Side-chain preferences of a minibinder against an Elusimicrobiota metal-dependent hydrolase

The surface covered by the binder was a mostly helical patch on a metal-dependent hydrolase from unclassified Elusimicrobiota. Leucine, isoleucine and phenylalanine side chains made much of it nonpolar, while lysines, serines, a loop histidine and accessible backbone groups offered polar partners.

The target sequence, which may be a single domain of the enzyme: MAACITPKRVNVKPAEAEVKFQRLVSAWAKKIHAEPSRIRFQKMTKKWASCSTAGQITFNTALFAKSRKFQEAVVVHELVHLLVPNHGKLFRSIFLSFVPVGEKIFKGVSC

The starting design, an 80-residue minibinder: MSSLSARFRVPRSEAPGIERFLRKQARATGGRLEVRREYDPRDNYYDFDFRFIPPPDDDLLRVIVSILEDEGVEYEMRIQ

In silico complex, binder last:
């Protein structure tokens, strides 16, 4: 069974984690109808993500180690900023329509 | 010629953001938005009437309903 020699499983490397995360972002952007102008990844000490007025979103690389649900909540949160820049009633209405448990996910995550 | 029509009242402070959102979504989905809005100074509300052509997809429709429900106002919606 030479054809059954299984290649060693390769640990997910930072570049592969970034590509996987980009696919998550792209899937949500299509669902929300909100396309960022640019996506960047940086290690950040105080934020999980940021969104510029020009529509560039920067995601904290620390997100790669978080649960899928937490990653999705952060992704959706930043994508909705492309549609509604301020955290007001409208932002909340839109955000919760996609991530109904979003308030619970972010509650107590200030650290 | 299918469309989503909606009629509702919103506070003056909320109306510009809702209209901007709807216009962005119409452009992003290749659709068209027709809007009529009239300000009522007696209670500082807008009477808002819009028509989204063609009707939005299920995700956008759910967002629109969420927005209207969170405003806590009476509204009417029809697909024609």
């Amino acid at each position: 069974m030479a054809a059954c020699i299984t290649p060693k499983r390769v640990n997910v490397k930072p570049a592969e984690a970034e590509v996987k995360f980009q696919r998550l972002v792209s899937a949500w952007a299509k669902k929300i109808h909100a396309e960022p102008s640019r996506i960047r990844f940086q290690k950040m000490t105080k934020k999980w993500a940021s969104c510029s007025t020009a529509g560039q979103i920067t995601f904290n690389t620390a997100l790669f180690a978080k649960s899928r649900k937490f990653q999705e909540a952060v992704v959706v949160h930043e994508l909705v900023h492309l549609l509604v820049p301020n955290h007001g009633k409208l932002f909340r209405s839109i955000f919760l329509s996609f991530v109904p448990v979003g308030e619970k996910i972010f509650k107590g995550v200030s650290c | 010629m299918s469309s989503l029509s909606a009629r509702f009242r919103v506070p003056r402070s909320e109306a510009p953001g809702i209209e901007r959102f709807l216009r962005k979504q119409a452009r992003a989905t290749g659709g068209r938005l027709e809007v009529r809005r009239e300000y009522d100074p007696r209670d500082n509300y807008y009477d808002f009437d819009f028509r989204f052509i063609p009707p939005p997809d299920d995700d956008l429709l759910r967002v629109i309903v969420s927005i209207l429900e969170d405003e806590g106002v009476e509204y009417e919606m029809r697909i024609q």

All structures were computed, and every verdict on binding came from assessing those predicted interfaces rather than from measurement.

The starting binder met the target with two helices and a loop. On its first helix, F21 lay against target L83 and I94, K24 and Q25 hydrogen-bonded to the target backbone, and T29 rested on target H33, which also formed a hydrogen bond with D57 of the binder's loop. On its second helix, V63 and I67 together covered target L90, I94 and F98, while D59 and E71 formed salt bridges with target K31 and K89, respectively. In each round, a script chose edits to the template, meaning the best binder so far, and the variant was compared with that template.

Round 1 introduced G17E, and predicted affinity rose. The glycine, on the binder's first helix, had only grazed target L90, whereas the glutamate packed against it. Glutamate has two methylene groups below its charged tip, which may have covered the leucine, and it also generally suits a helix better than glycine does. This variant became the template.

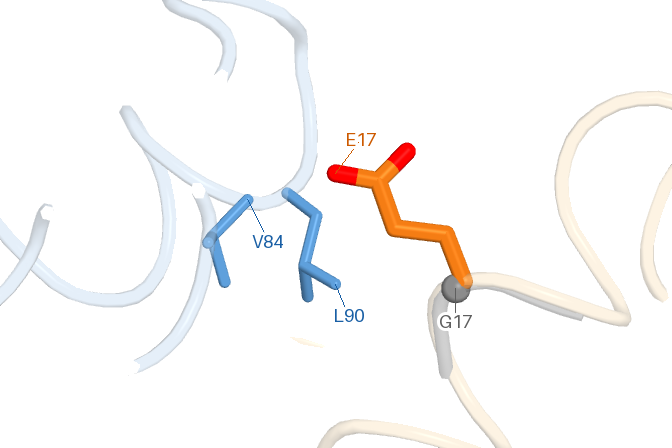
G17E beside target V84 and L90, with the old side chain in gray, the new one in orange and the target's residues in blue. In every panel, a dashed line is a polar contact in that particular model; the text follows the consensus of the predictions, so the two can differ.

In round 2, D70Q was predicted to be harmless, though it brought no gain. The aspartate on the second helix had hydrogen-bonded to target S93 and, through its backbone, to target K89. Glutamine kept only the packing against S93, which suggested that those bonds contributed little on balance. The template retained D70.

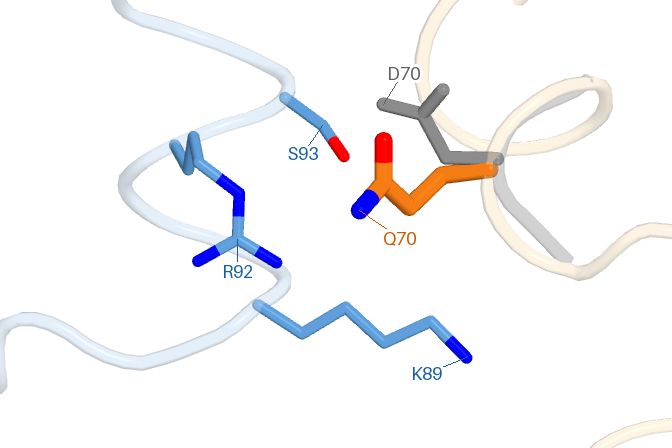
D70Q with target K89, R92 and S93.

Round 3 combined L60I+D70E+E71D, and predicted affinity fell sharply. On the template's second helix, L60 had brushed target H33, D70 had bonded to target K89 and S93, and E71 had paired with that same lysine. The variant could not be placed reliably on the target. Although all three edits preserved charge, they altered branching or reach, and any of them could have been responsible. None was kept.

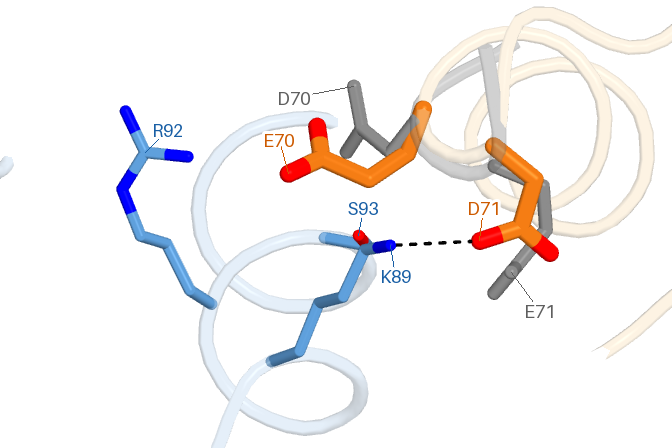
The D70E+E71D edits with target K89, R92 and S93.

L60Y, tried alone in round 4, was predicted to be very harmful. No dependable binding arrangement emerged, a result that the leucine's marginal contact with target H33 did not explain. One possibility was that binder L60 supported the binder's own fold, in a space that suited the shape of leucine. The template was left as it was.

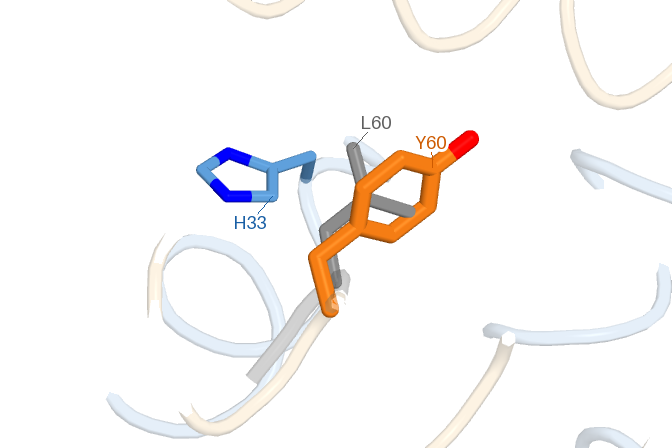
L60Y next to target H33.

With F21E in round 5, predicted affinity fell steeply. The phenylalanine on the first helix had covered target L83 and I94, and the glutamate variant gave no credible complex. The edit removed a broad ring and brought a charge to nonpolar side chains that could not replace its surrounding water, and either change could plausibly have been costly. The binder kept F21.

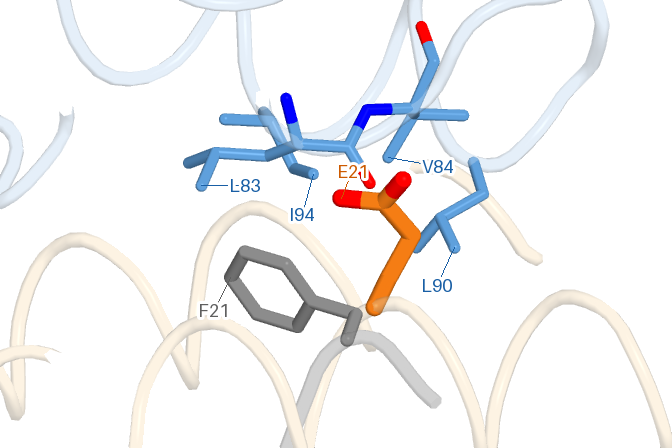
F21E, with the variant laid onto the earlier design's pose, among target L83, V84, L90 and I94.

Round 6 tested V63A, and predicted affinity held about level. Valine on the second helix had sat against target I94 and F98, while alanine only skimmed target S97 and F98. This part of the nonpolar contact therefore appeared dispensable. The edit was not adopted in this round.

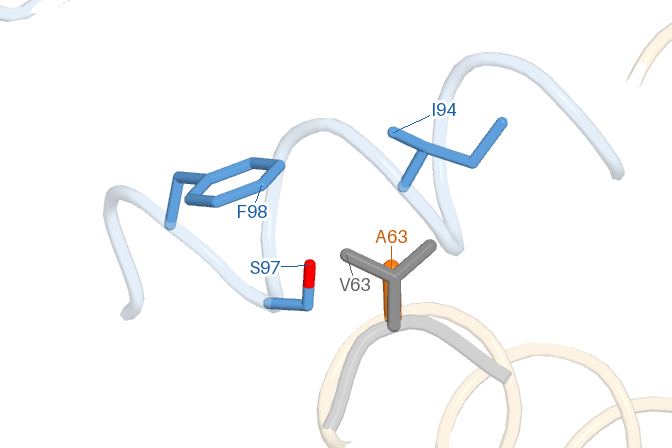
V63A with target I94, S97 and F98.

The edit in round 7, S66A, was predicted to be helpful. Serine on the second helix had hydrogen-bonded to the backbone of target S93, whereas alanine made only light contact with target S93 and S97. Elsewhere, binder A28 came to rest against target H33. Alanine favors helices and has no hydroxyl to strip of water, which may have outweighed the lost bond or let the binder settle differently. The template now carried G17E+S66A.

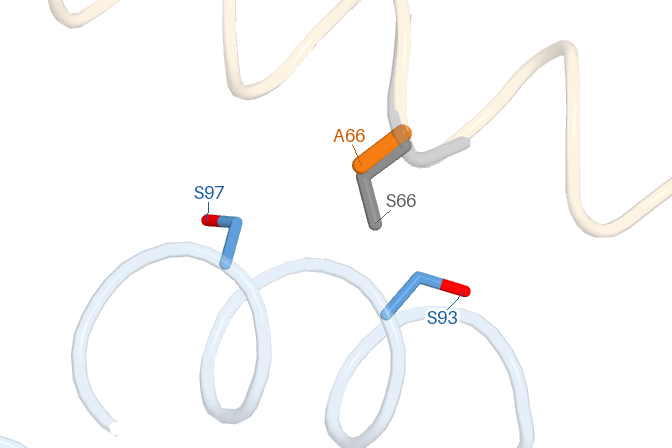
S66A beside target S93 and S97.

Round 8 made the edit R62E, and predicted affinity fell by a wide margin. The arginine on the second helix had been close to the like charge of target K31, but in this template it also hydrogen-bonded to the backbone of target S97. Glutamate found no lasting partner, and the contact between binder A28 and target H33 disappeared. The reach and hydrogen-bond donors of arginine apparently mattered more than any repulsion, and the edit was discarded.

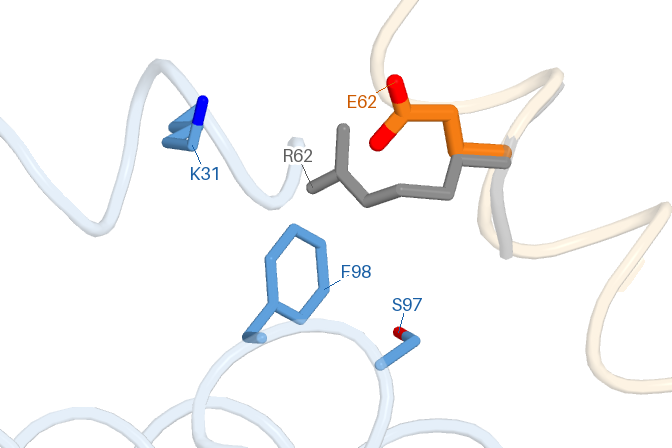
R62E with target K31, S97 and F98.

In round 9, E14Q was predicted to be harmful. Glutamate on the first helix had formed a salt bridge with target K89, which glutamine scarcely reached. Because the two side chains are similar in size, the missing negative charge was the likeliest cause. E14 stayed in the template.

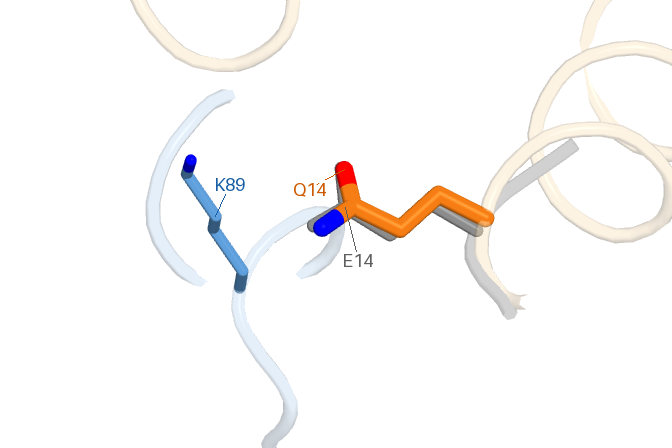
E14Q next to target K89.

Round 10 brought together E17I+L60A+E71Q, and predicted affinity fell heavily. In the template, E17 had lain against target L90, L60 had just touched target H33, and E71 had paired with target K89. The variant's placement was too uncertain for new contacts to be read. Binder L60 had again been changed in a design that fared badly, but the accompanying edits prevented assigning the loss to it. All three were dropped.

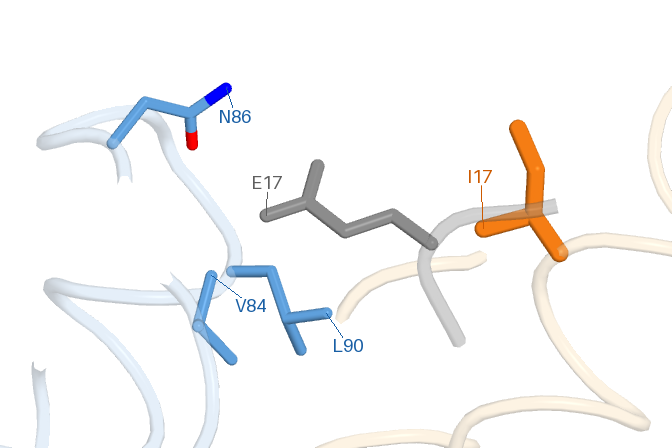
The E17I edit with target V84, N86 and L90.

K24L+Q25M+E71Q, in round 11, was predicted to be strongly harmful. Binder K24 had hydrogen-bonded to the backbone of target L82 and L83, and binder Q25 to that of target I32. Neither replacement side chain could do so: leucine hardly met target L83, although methionine packed against target H33 and L83. Binder Q71 touched target K89 without a salt bridge, and binder A28 lost its contact with target H33. Nonpolar contact seemed a poor substitute for this set of polar interactions, though the edits were not separated. The template stood.

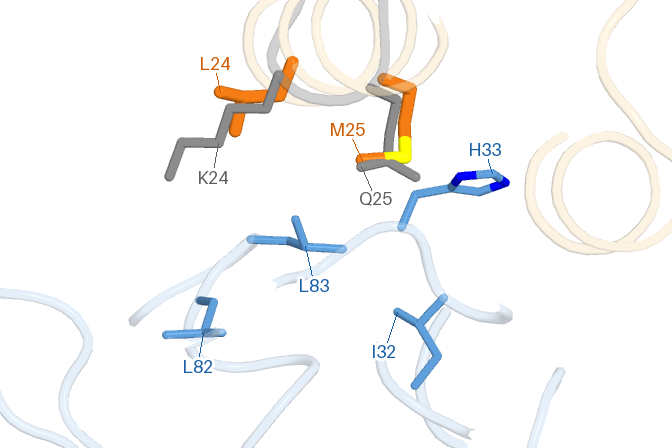
The K24L+Q25M edits with target I32, H33, L82 and L83.

Round 12 applied D59S+D70L+E71K, and predicted affinity fell far below that of the template. These three acids on the second helix had provided salt bridges to target K31 and K89 and a hydrogen bond to target S93. No trustworthy complex was obtained without them. Removing so much negative charge while adding a lysine probably matched the target's lysines poorly, although no single edit could be blamed. The variant was set aside.

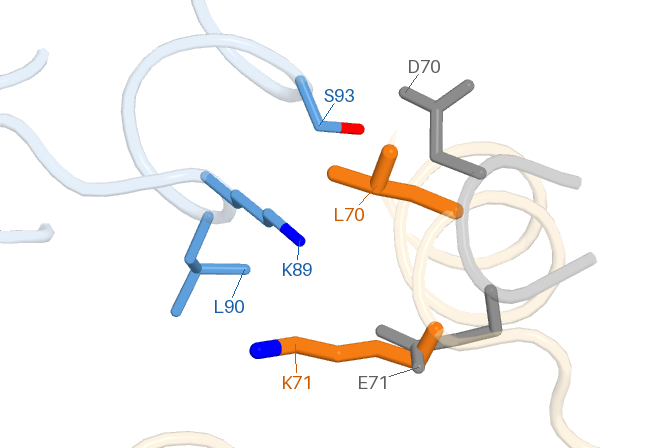
The D70L+E71K edits with target K89, L90 and S93.

In round 13, E17N+I18P+D57A was predicted to be severely harmful. Binder E17 and I18 had both leaned on target L90, and binder D57 had hydrogen-bonded to target H33, but the variant had no well-defined position on the target. Proline lacks the backbone hydrogen that a helix needs and may have distorted the first helix, though the other two edits could also have contributed. None was carried forward.

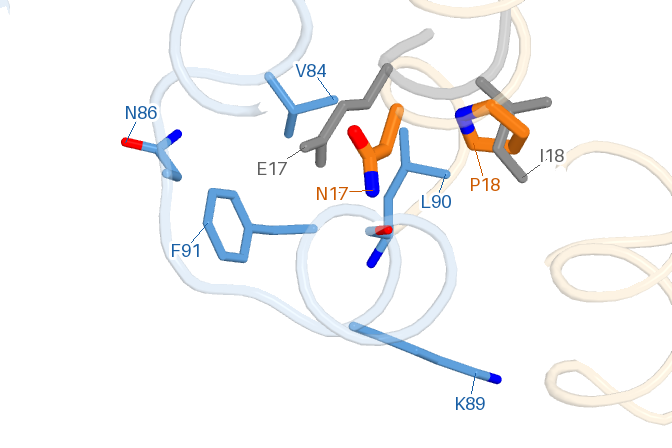
The E17N+I18P edits, with the variant laid onto the earlier design's pose, near target V84, N86, K89, L90 and F91.

Round 14 examined E71L, which was predicted to be harmless, with no clear benefit. Leucine on the second helix made only glancing contact with target K89, and the salt bridges to that lysine from binder E71 and E14 were both lost. Ion pairing there thus seemed not to be essential, and the cost of E14Q may have involved more than its bridge. The template did not change.

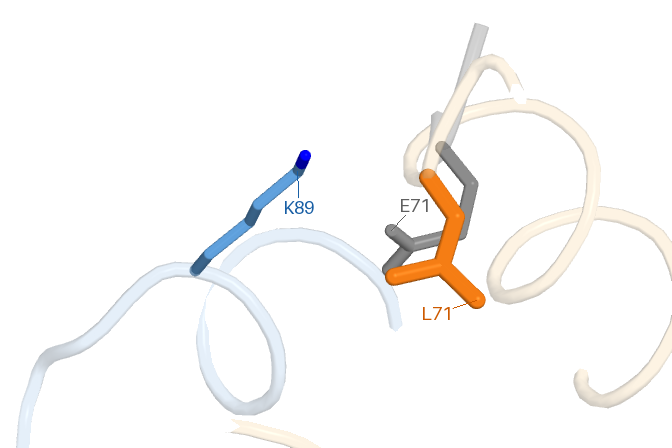
E71L beside target K89.

After F21L in round 15, predicted affinity fell markedly. Where phenylalanine had spanned target L83 and I94, leucine yielded no reliable model of the complex. Taken with F21E, this implied that nonpolar character alone was insufficient and that the position needed the size or flat face of an aromatic ring. The edit was rejected.

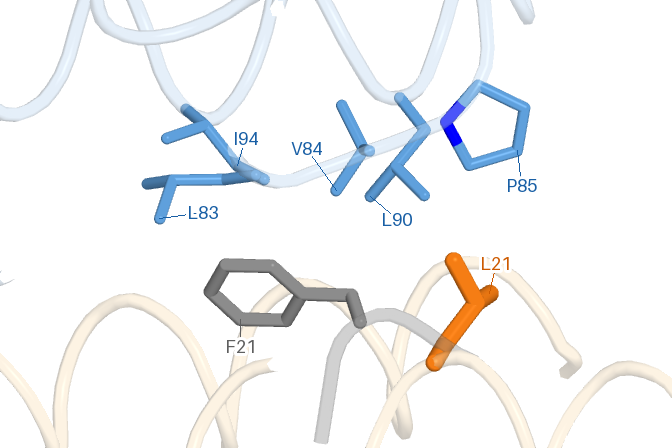
F21L among target L83, V84, P85, L90 and I94.

Round 16 combined F21Y+V63A+E71L, and predicted affinity rose. Tyrosine preserved the ring's contacts with target L83 and I94, alanine met target F98 but no longer I94, and leucine exchanged the salt bridge for packing against target K89 and L90. The binder also gave up the bridge from E14 to target K89, the bond from K24 to the backbone of target L82, and the contact of A28 with target H33. V63A and E71L had each been neutral alone, but F21Y was never isolated, so the gain could have come from the tyrosine or from the combination. All three edits entered the template.

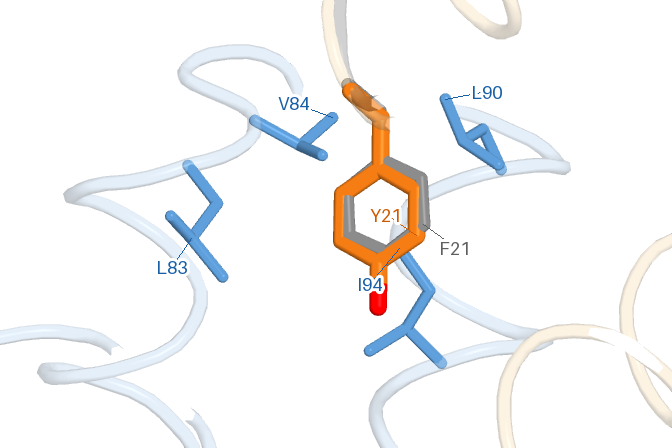
The F21Y edit with target L83, V84, L90 and I94.

T29K, in round 17, was predicted to be highly harmful. Both threonine and lysine packed against target H33 from the first helix, so the local contacts did not explain the result. Binder L71, however, lost its contacts with target K89 and L90, hinting that the longer, charged side chain had shifted the binder as a whole. T29 was retained.

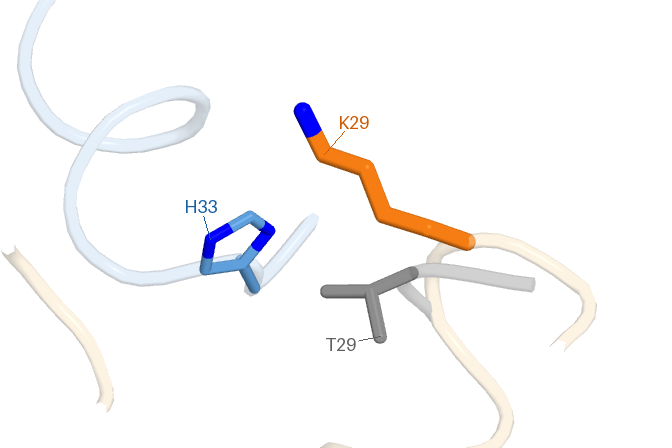
T29K next to target H33.

The best design overall was the template from round 16, which carried G17E+F21Y+V63A+S66A+E71L. Its interface was modelled with confidence, and its predicted affinity was far above that of the starting design.

Its sequence: MSSLSARFRVPRSEAPEIERYLRKQARATGGRLEVRREYDPRDNYYDFDFRFIPPPDDDLLRAIVAILEDLGVEYEMRIQ

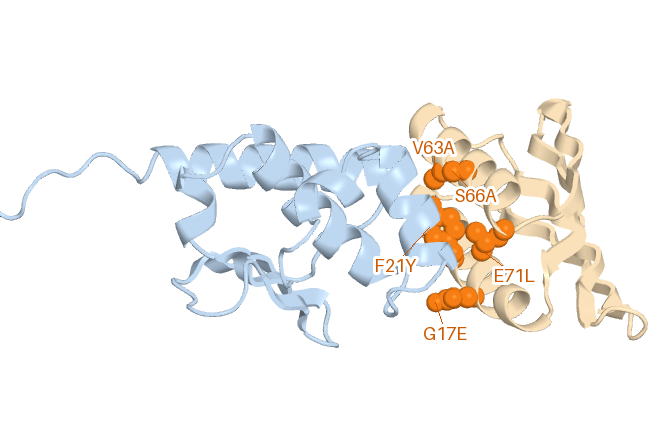
The whole final complex, with the target in pale blue, the binder in pale orange and the side chains that differ from the start as orange spheres.

Taken together, the predictions favored a binder that covered target L83, L90 and I94 with well-fitted side chains. Binder position 21 called for an aromatic ring, either phenylalanine or tyrosine, accompanied in the best design by I18, I67 and L71, and glutamate was preferred over glycine at position 17. On the binder's second helix, small side chains sufficed facing target S93, S97 and F98, with alanine favored at position 66 and tolerated at 63. Around this nonpolar center, the best design kept binder K24 and Q25 bonded to the target backbone, T29 and D57 against target H33, and D59 paired with target K31.

The predictions disfavored removing the ring at binder position 21, neutralizing E14, placing lysine at 29 or tyrosine at 60, and reversing the charge of R62, even though neither L60 nor R62 was a steady contact in the final interface. On the less direct evidence of combined edits, they also argued against other replacements of L60, proline in the first helix, nonpolar residues at both 24 and 25, and stripping several acids from the second helix at once. Binder positions 70 and 71 accepted glutamine and leucine, respectively, so a modelled hydrogen bond or salt bridge was not by itself a reason to preserve a residue.